Designing a minibinder against an Enterococcus effector-binding protein

The site on this Enterococcus integron-associated effector binding domain posed a mixed chemical problem: aromatic and aliphatic side chains that needed covering lay beside acidic residues and loops with exposed backbone. All structures and binding changes described here were computed, not observed.

Target sequence: MTIQLTEKTIKGKKIRTNNARLDEIIALWSNVPGMDLEGEFFAVYSNYESNFKGDYDLLIGNEQGVFLDQSVIYAGTYEEIPVAVSSPEGVGEAWQKIWQDKDLESRRTYLSDVEHYKKDGTITIYLSV

Starting binder, 82 residues: GEEEEEEELTPAEEEFLEEVIERLRKVPPEPPLAAVSHVAYFIFKAKLMGFSKKADKRGLKKILREIEKHGGASEIFERALQ

This is the structural model for those sequences.
């Protein structure tokens, strides 16, 4: 299901990484408690070298942060994918389904992709299409 | 919590952390992102539950140790990319 998003600048901590370096991604996540992010926060994937198999920027933060790094969630059309939050596997399972979906892959633009961690305890993935 | 009695989890925090670890241990390395998913999930839910910074540190430490038991990050990452 698709949705229109408006542009949003997210300020946080950013690394350049890839899916073969999950140690780097875990290390980034390990910094999040010390960032004192209030309420909701975002993981923003951008500046892709290619597709999900290549290098990309990953930033974790929010709109109100005082952090030096930033990423943009570009205005545009996104595939909206609610994540099952009843278990810790939900985010990973959602990504695995995304990567296995050839039709969705043909529509992804890789401009900006988002994991939105909401105050109400829900998580939604937005993929630019 | 403090450094001495520090990292002492409330009963609710302990129960939640144990559930995260138990599920991580039971999921054979099948989604390659299981480790990242568990870390992100813990951080998010712990924040919503109001974990102290020391409880966060203790919980993350236990999760990272369990991830290392799965043969280290390299094996998990390689399966993720297959």
């Amino acid at each position: 299901m698709t949705i229109q998003l408006t542009e949003k600048t997210i300020k946080g901590k950013k690394i350049r990484t890839n899916n073969a370096r999950l140690d780097e991604i875990i290390a980034l996540w390990s910094n999040v408690p010390g960032m004192d992010l209030e309420g909701e926060f975002f993981a923003v994937y951008s500046n892709y070298e290619s597709n999900f198999k290549g290098d990309y920027d990953l930033l974790i933060g929010n709109e109100q942060g005082v952090f030096l790094d930033q990423s943009v969630i570009y205005a545009g059309t996104y595939e909206e994918i609610p994540v099952a939050v009843s278990s810790p596997e939900g985010v990973g399972e959602a990504w695995q389904k995304i990567w296995q979906d050839k039709d969705l892959e043909s529509r992804r633009t890789y401009l900006s992709d988002v994991e939105h961690y909401k105050k109400d305890g829900t998580i939604t993935i937005y993929l630019s299409v | 919590g403090e450094e001495e009695e520090e990292e002492e989890l409330t009963p609710a925090e302990e129960e939640f952390l144990e559930e995260v670890i138990e599920r991580l241990r039971k999921v054979p390395p099948e989604p390659p992102l299981a480790a990242v998913s568990h870390v992100a999930y813990f951080i998010f839910k712990a924040k919503l539950m109001g974990f102290s910074k020391k409880a966060d540190k203790r919980g993350l430490k236990k999760i990272l140790r369990e991830i290392e038991k799965h043969g280290g990050a390299s094996e998990i990452f390689e399966r993720a990319l297959q």

The binder laid its second helix across the site. Its V36, A40 and I43 covered the target helix running from L22 to P33, its S37 hydrogen-bonded to the backbone of target P88 and G92, and its F44 nestled among target F41, Y117 and I123. From the first helix, binder R23 formed a salt bridge with target E89. Mutations below always refer to the binder.

The first candidate, Y41W with F44H, was predicted to bind worse than the start. Binder W41 added hydrogen bonds to the backbone of target V85 and S87. The smaller H44 bonded to the backbone of target K118 but lost T122, and the R23 salt bridge disappeared. The new bonds apparently did not repay the losses.

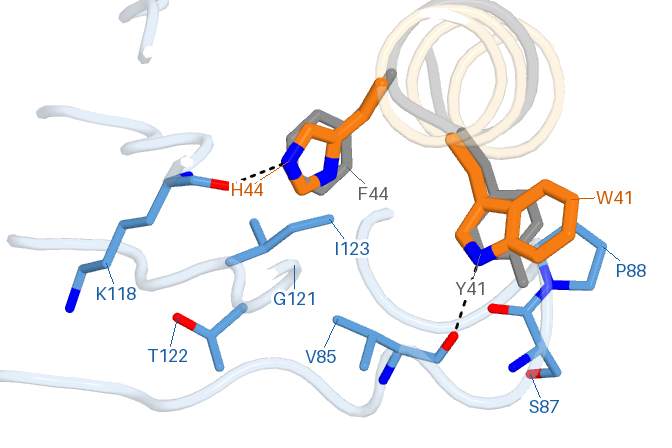
F44H and Y41W near target V85, S87, K118 and I123, with old side chains gray, new ones orange and target residues blue. Each close-up shows one of several predicted models, with close polar atoms joined by dashes; the text follows the consensus of the predictions, so the two can differ.

When R23V and L33I were introduced into the start, the modelled complex was about as tight as before. Valine kept target P88 but gave up the salt bridge, while isoleucine extended to target Q96. Either these changes offset each other or neither mattered much.

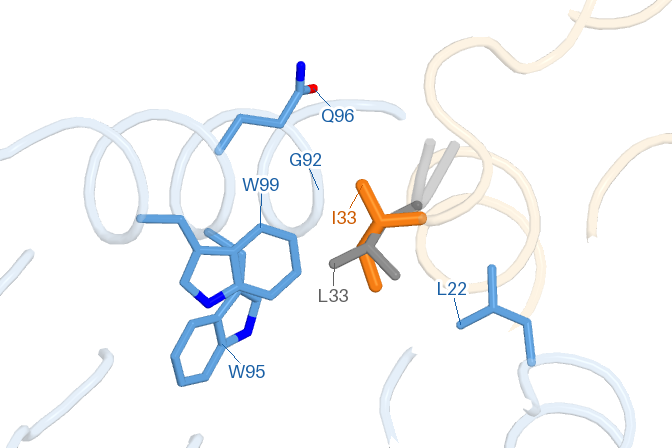
L33I with target G92, Q96 and W99.

E30K, L33H, Y41F and D56E together made the binder stickier in prediction, and this candidate became the best design so far. Binder H33 lay against target G92, Q96 and W99, while binder V39 and A40 gained target W29 and Y117, respectively. Binder F41 and E56 kept their predecessors' partners, and K30 had no steady one. Better coverage of the aromatic rings may have helped, but no mutation could be credited alone.

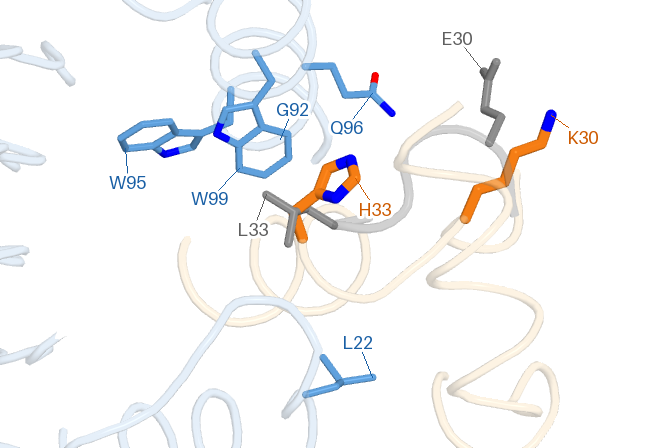
L33H and E30K, with target G92, Q96 and W99.

Predicted affinity after F41W and F44K stood far below that of the best design so far. Tryptophan again bonded to the backbone of target V85. Lysine found backbone partners at target Y117 and K118 but left T122 and I123, and probably placed a charge in surroundings better suited to a ring.

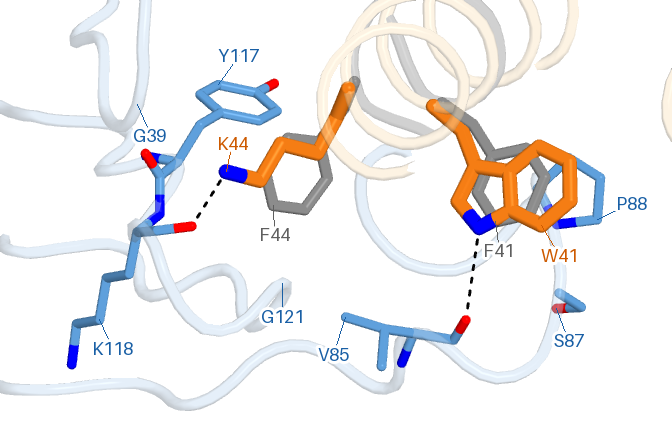
F44K and F41W with target V85, P88, Y117 and K118.

Once V36T, S37M, F41M and L48P were introduced, the computed interaction weakened drastically, and no reliable bound arrangement emerged. Threonine made a hydrophobic contact more polar, methionine removed the hydroxyl at 37, and proline could have disrupted the main binding helix. Any of these might have been responsible.

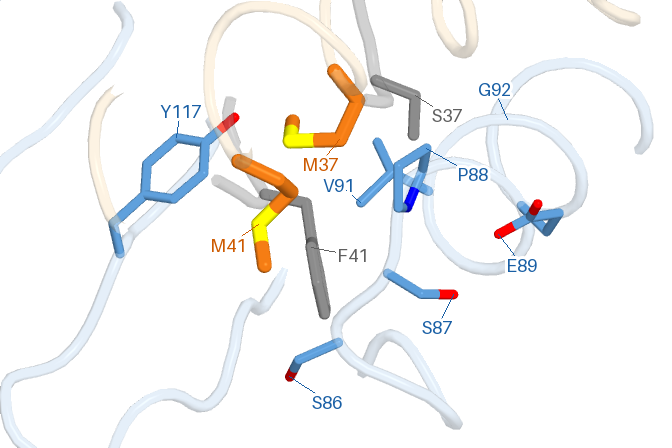
S37M and F41M with target S87, P88, V91 and G92.

For E2Q, R23K, I43V and K53W, the predicted verdict was an impaired binder. The salt bridges from binder 23 to target E89 and from binder 53 to target D36 both vanished, with tryptophan resting on target G34 instead. V43 still touched target W29 and V32, and Q2 stayed out of contact, so lost charge pairing was the likeliest explanation.

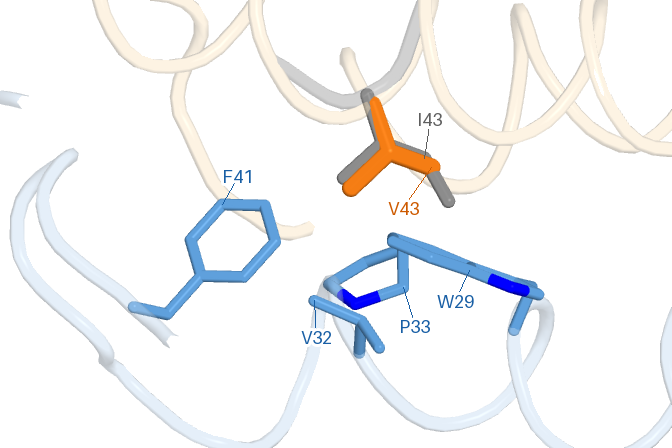
I43V with target W29, V32 and P33.

The candidate carrying R23E, A35N, L64I and F77R was also predicted to bind worse. Binder E23 put a negative charge beside target E89, and R77 abandoned the phenylalanine's contacts with target N19 and A20. Both looked costly, whereas N35 still only grazed target I26 and I64 settled against it.

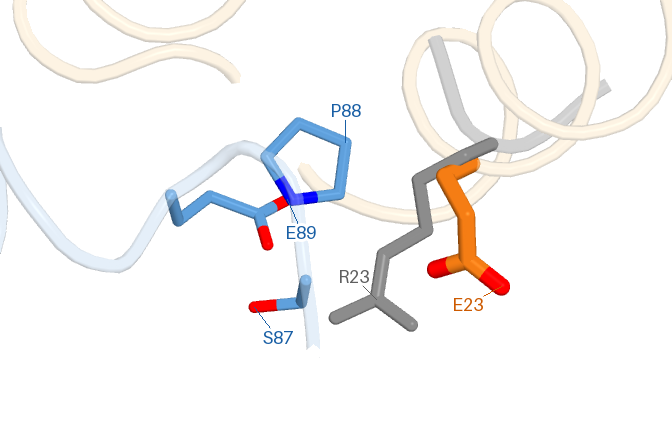
R23E with target S87, P88 and E89.

With I43R and F44W, the complex was expected to be far weaker and could not be modelled with confidence. Arginine replaced an aliphatic contact with target W29 and V32, and tryptophan enlarged a ring that was already closely surrounded. Buried charge and crowding were both plausible causes.

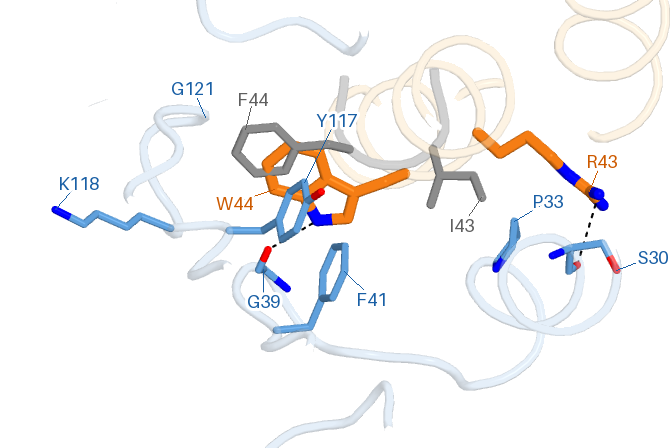
F44W and I43R with target P33, F41, Y117 and G121.

A34L and F44H rendered the modelled binder stickier and were carried forward into a new best design so far. Leucine reached target E89 and G92, where alanine had made no steady contact. Histidine kept ring contacts with target F41 and Y117 while hydrogen-bonding to the backbone of target G39 and K118. Binder H33 and K45 also gained backbone bonds, to target G92 and G121. F44H had fared worse alongside Y41W, without the G39 bond, so its value may depend on context, or leucine may have supplied the gain.

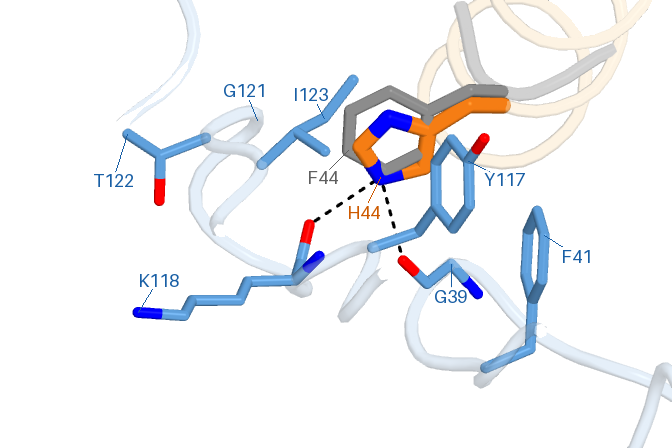
F44H with target G39, F41, Y117 and K118.

Computed affinity after S37A and L81Y fell below that of the best design so far. Alanine still touched target P88 and V91, but the serine's hydrogen bonds to their backbone and that of G92 were gone. Position 81 had no steady contact before or after, which pointed to the missing hydroxyl.

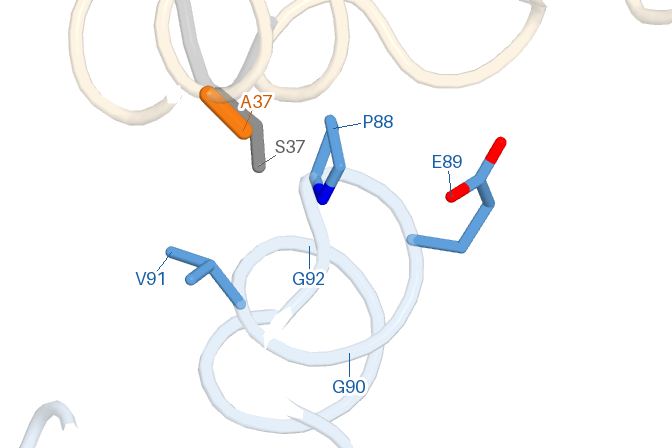
S37A with target P88, V91 and G92.

Once R23Q and L64H were introduced, the predicted interaction weakened. Neutral glutamine retained target P88 but lost E89 and the salt bridge. Histidine gained a hydrogen bond to target S30, apparently without making up the difference.

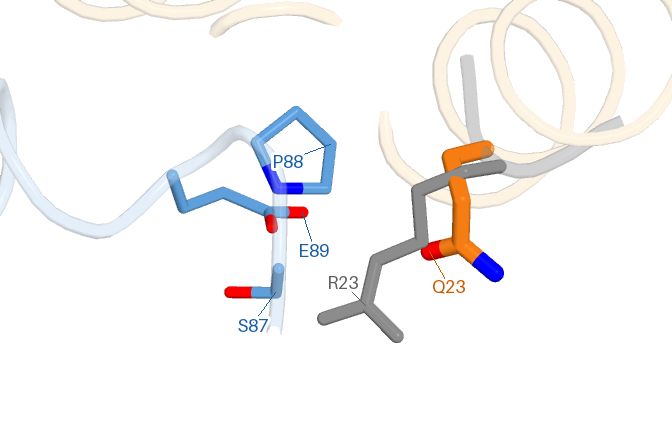
R23Q with target S87, P88 and E89.

F41Q with K57E was judged an equivalent binder in prediction and was not kept. Glutamine replaced the ring with hydrogen bonds to the backbone of target S87, G90 and V91, and touched target P88 and I123. Binder E57 met target P33 as lysine had. The new bonds may have just repaid the cost of burying an amide.

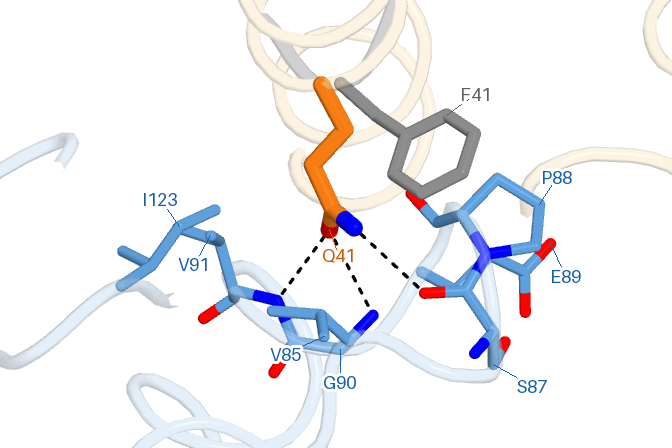
F41Q with target S87, G90, V91 and I123.

For H38I, F41Y, H44F and L48N, the modelled interface bound worse. Isoleucine lost the hydrogen bond to target E89, and asparagine largely withdrew from target G39 and K119. Binder Y41 kept the same partners, while F44 regained target T122 and I123 but forfeited the histidine's backbone bonds. Broader nonpolar contact seemingly did not cover these losses.

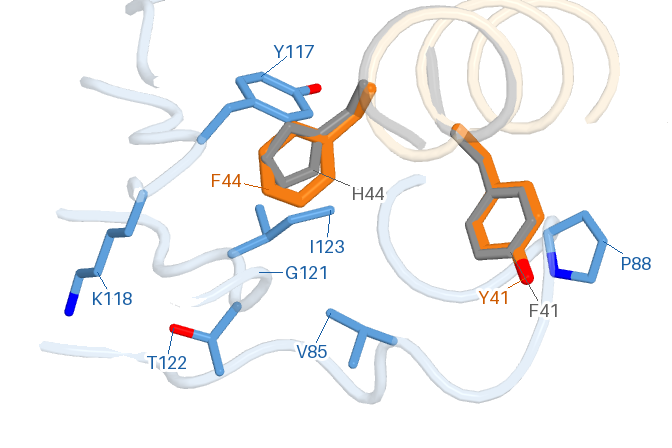
H44F and F41Y with target P88, Y117, K118 and I123.

When L34V, K47E, L48F and E78M were introduced, the predicted complex was much weaker. Valine no longer reached target G92. Glutamate traded contacts with target L37, E38 and F41 for a backbone bond to G39, perhaps repelled by the acidic loop. Binder F48 shifted toward target D120, H44 lost its bond to target G39, and M78 made no steady contact.

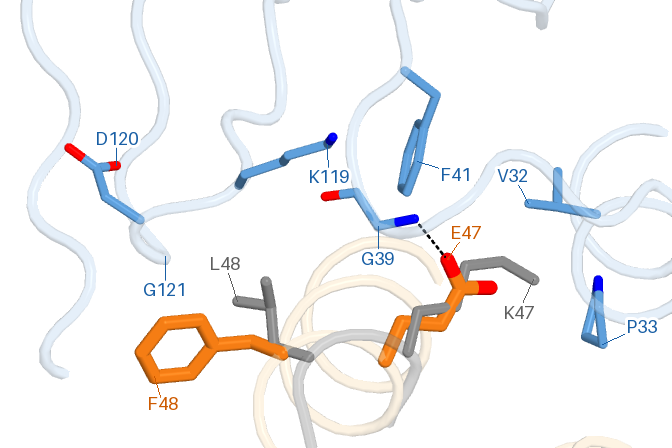
K47E and L48F with target G39, F41, K119 and D120.

R23K, F41L, I43V and S74G left the binder less sticky in prediction. Lysine again failed to bridge to target E89, valine lost target W29 and P33, and glycine removed a hydrogen bond to target D23. Although leucine preserved the contacts at 41, these scattered losses probably added up.

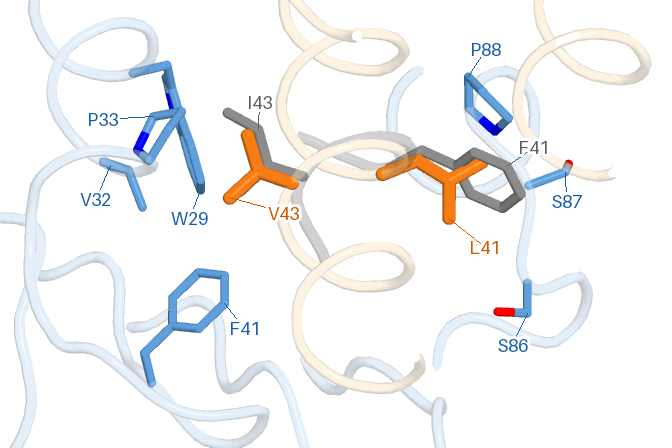
I43V and F41L with target W29, V32, S87 and P88.

Expected affinity after R23H and P32Y stood below that of the best design so far. Histidine still touched target P88 and E89, but offered a hydrogen bond in place of the salt bridge, plausibly a poorer exchange. Tyrosine met target L22 as proline had, though losing proline could have affected the start of the helix.

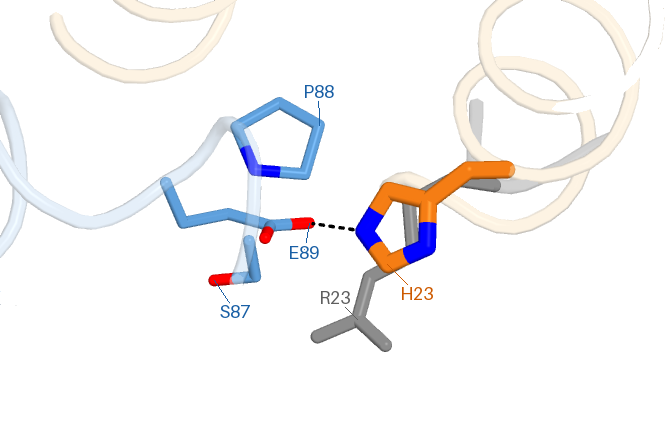
R23H with target S87, P88 and E89.

Once H38L, L48N, L60V and E78D were introduced, the computed interaction weakened sharply. Leucine could not hydrogen-bond to target E89, asparagine only brushed the loops it faced, and valine lost target P33. D78 merely grazed target A20. Binder S37 also lost its bond to target G92, suggesting a looser fit along the helix.

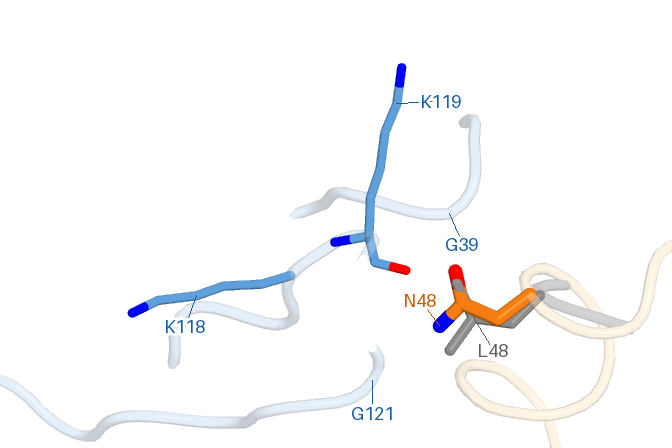
L48N with target G39, K118, K119 and G121.

For F41W, L48F, L60M and L64Y, the predicted verdict was a severely impaired binder. Tryptophan again bonded to the backbone of target V85 and S87, and tyrosine met target I26. However, binder F48 left target G39 and K119, M60 lost target P33, and H44 lost its bond to target G39. The added bulk may have disturbed how the helix sat.

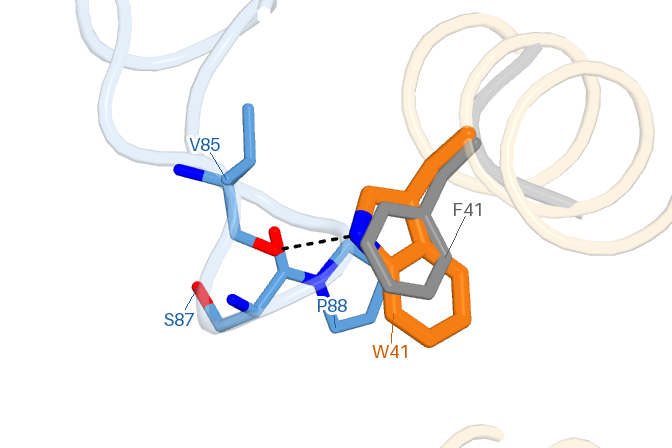
F41W with target V85, S87 and P88.

The best design overall therefore carried E30K, L33H, A34L, Y41F, F44H and D56E. It had a confidently modelled interface and was predicted to bind far better than the start.

Final sequence: GEEEEEEELTPAEEEFLEEVIERLRKVPPKPPHLAVSHVAFFIHKAKLMGFSKKAEKRGLKKILREIEKHGGASEIFERALQ

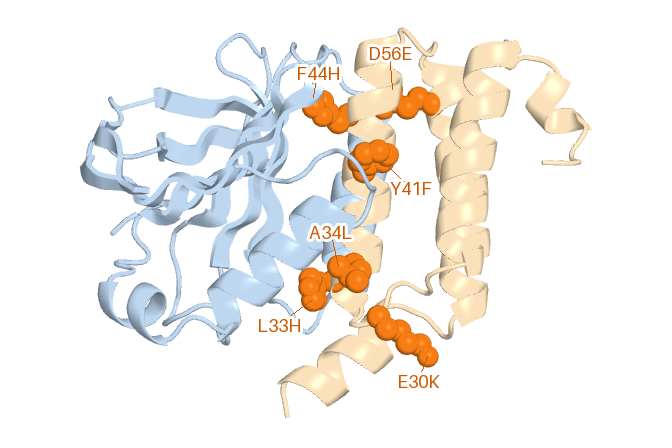
The final complex, with the target pale blue, the binder pale orange and side chains that differ from the start as orange spheres.

Because mutations came in groups, the preference at each position remained an inference. The predictions favored a second helix with compact nonpolar residues at binder 36, 39, 40 and 43 over target I25, I26, W29 and V32, supported by L60 and F77 on neighboring helices. Against target P88 to G92, they favored a small hydrogen-bond donor, S37, flanked by H33, L34 and H38. Binder 41 accepted phenylalanine or glutamine, whereas every candidate with tryptophan there fared worse despite its extra backbone bonding. At binder 44, they favored histidine, a modest ring that could also bond to the target backbone, with leucine nearby at 48.

Around the edge, the predictions favored positive binder residues facing target acids: R23 at E89, K47 beside E38 and K53 at D36. Only the valine candidate replaced R23 without a predicted cost. They argued against acids at binder 23 or 47, charged residues at 43 or 44, proline within the main binding helix, and bulkier side chains at 41, 44 and 48.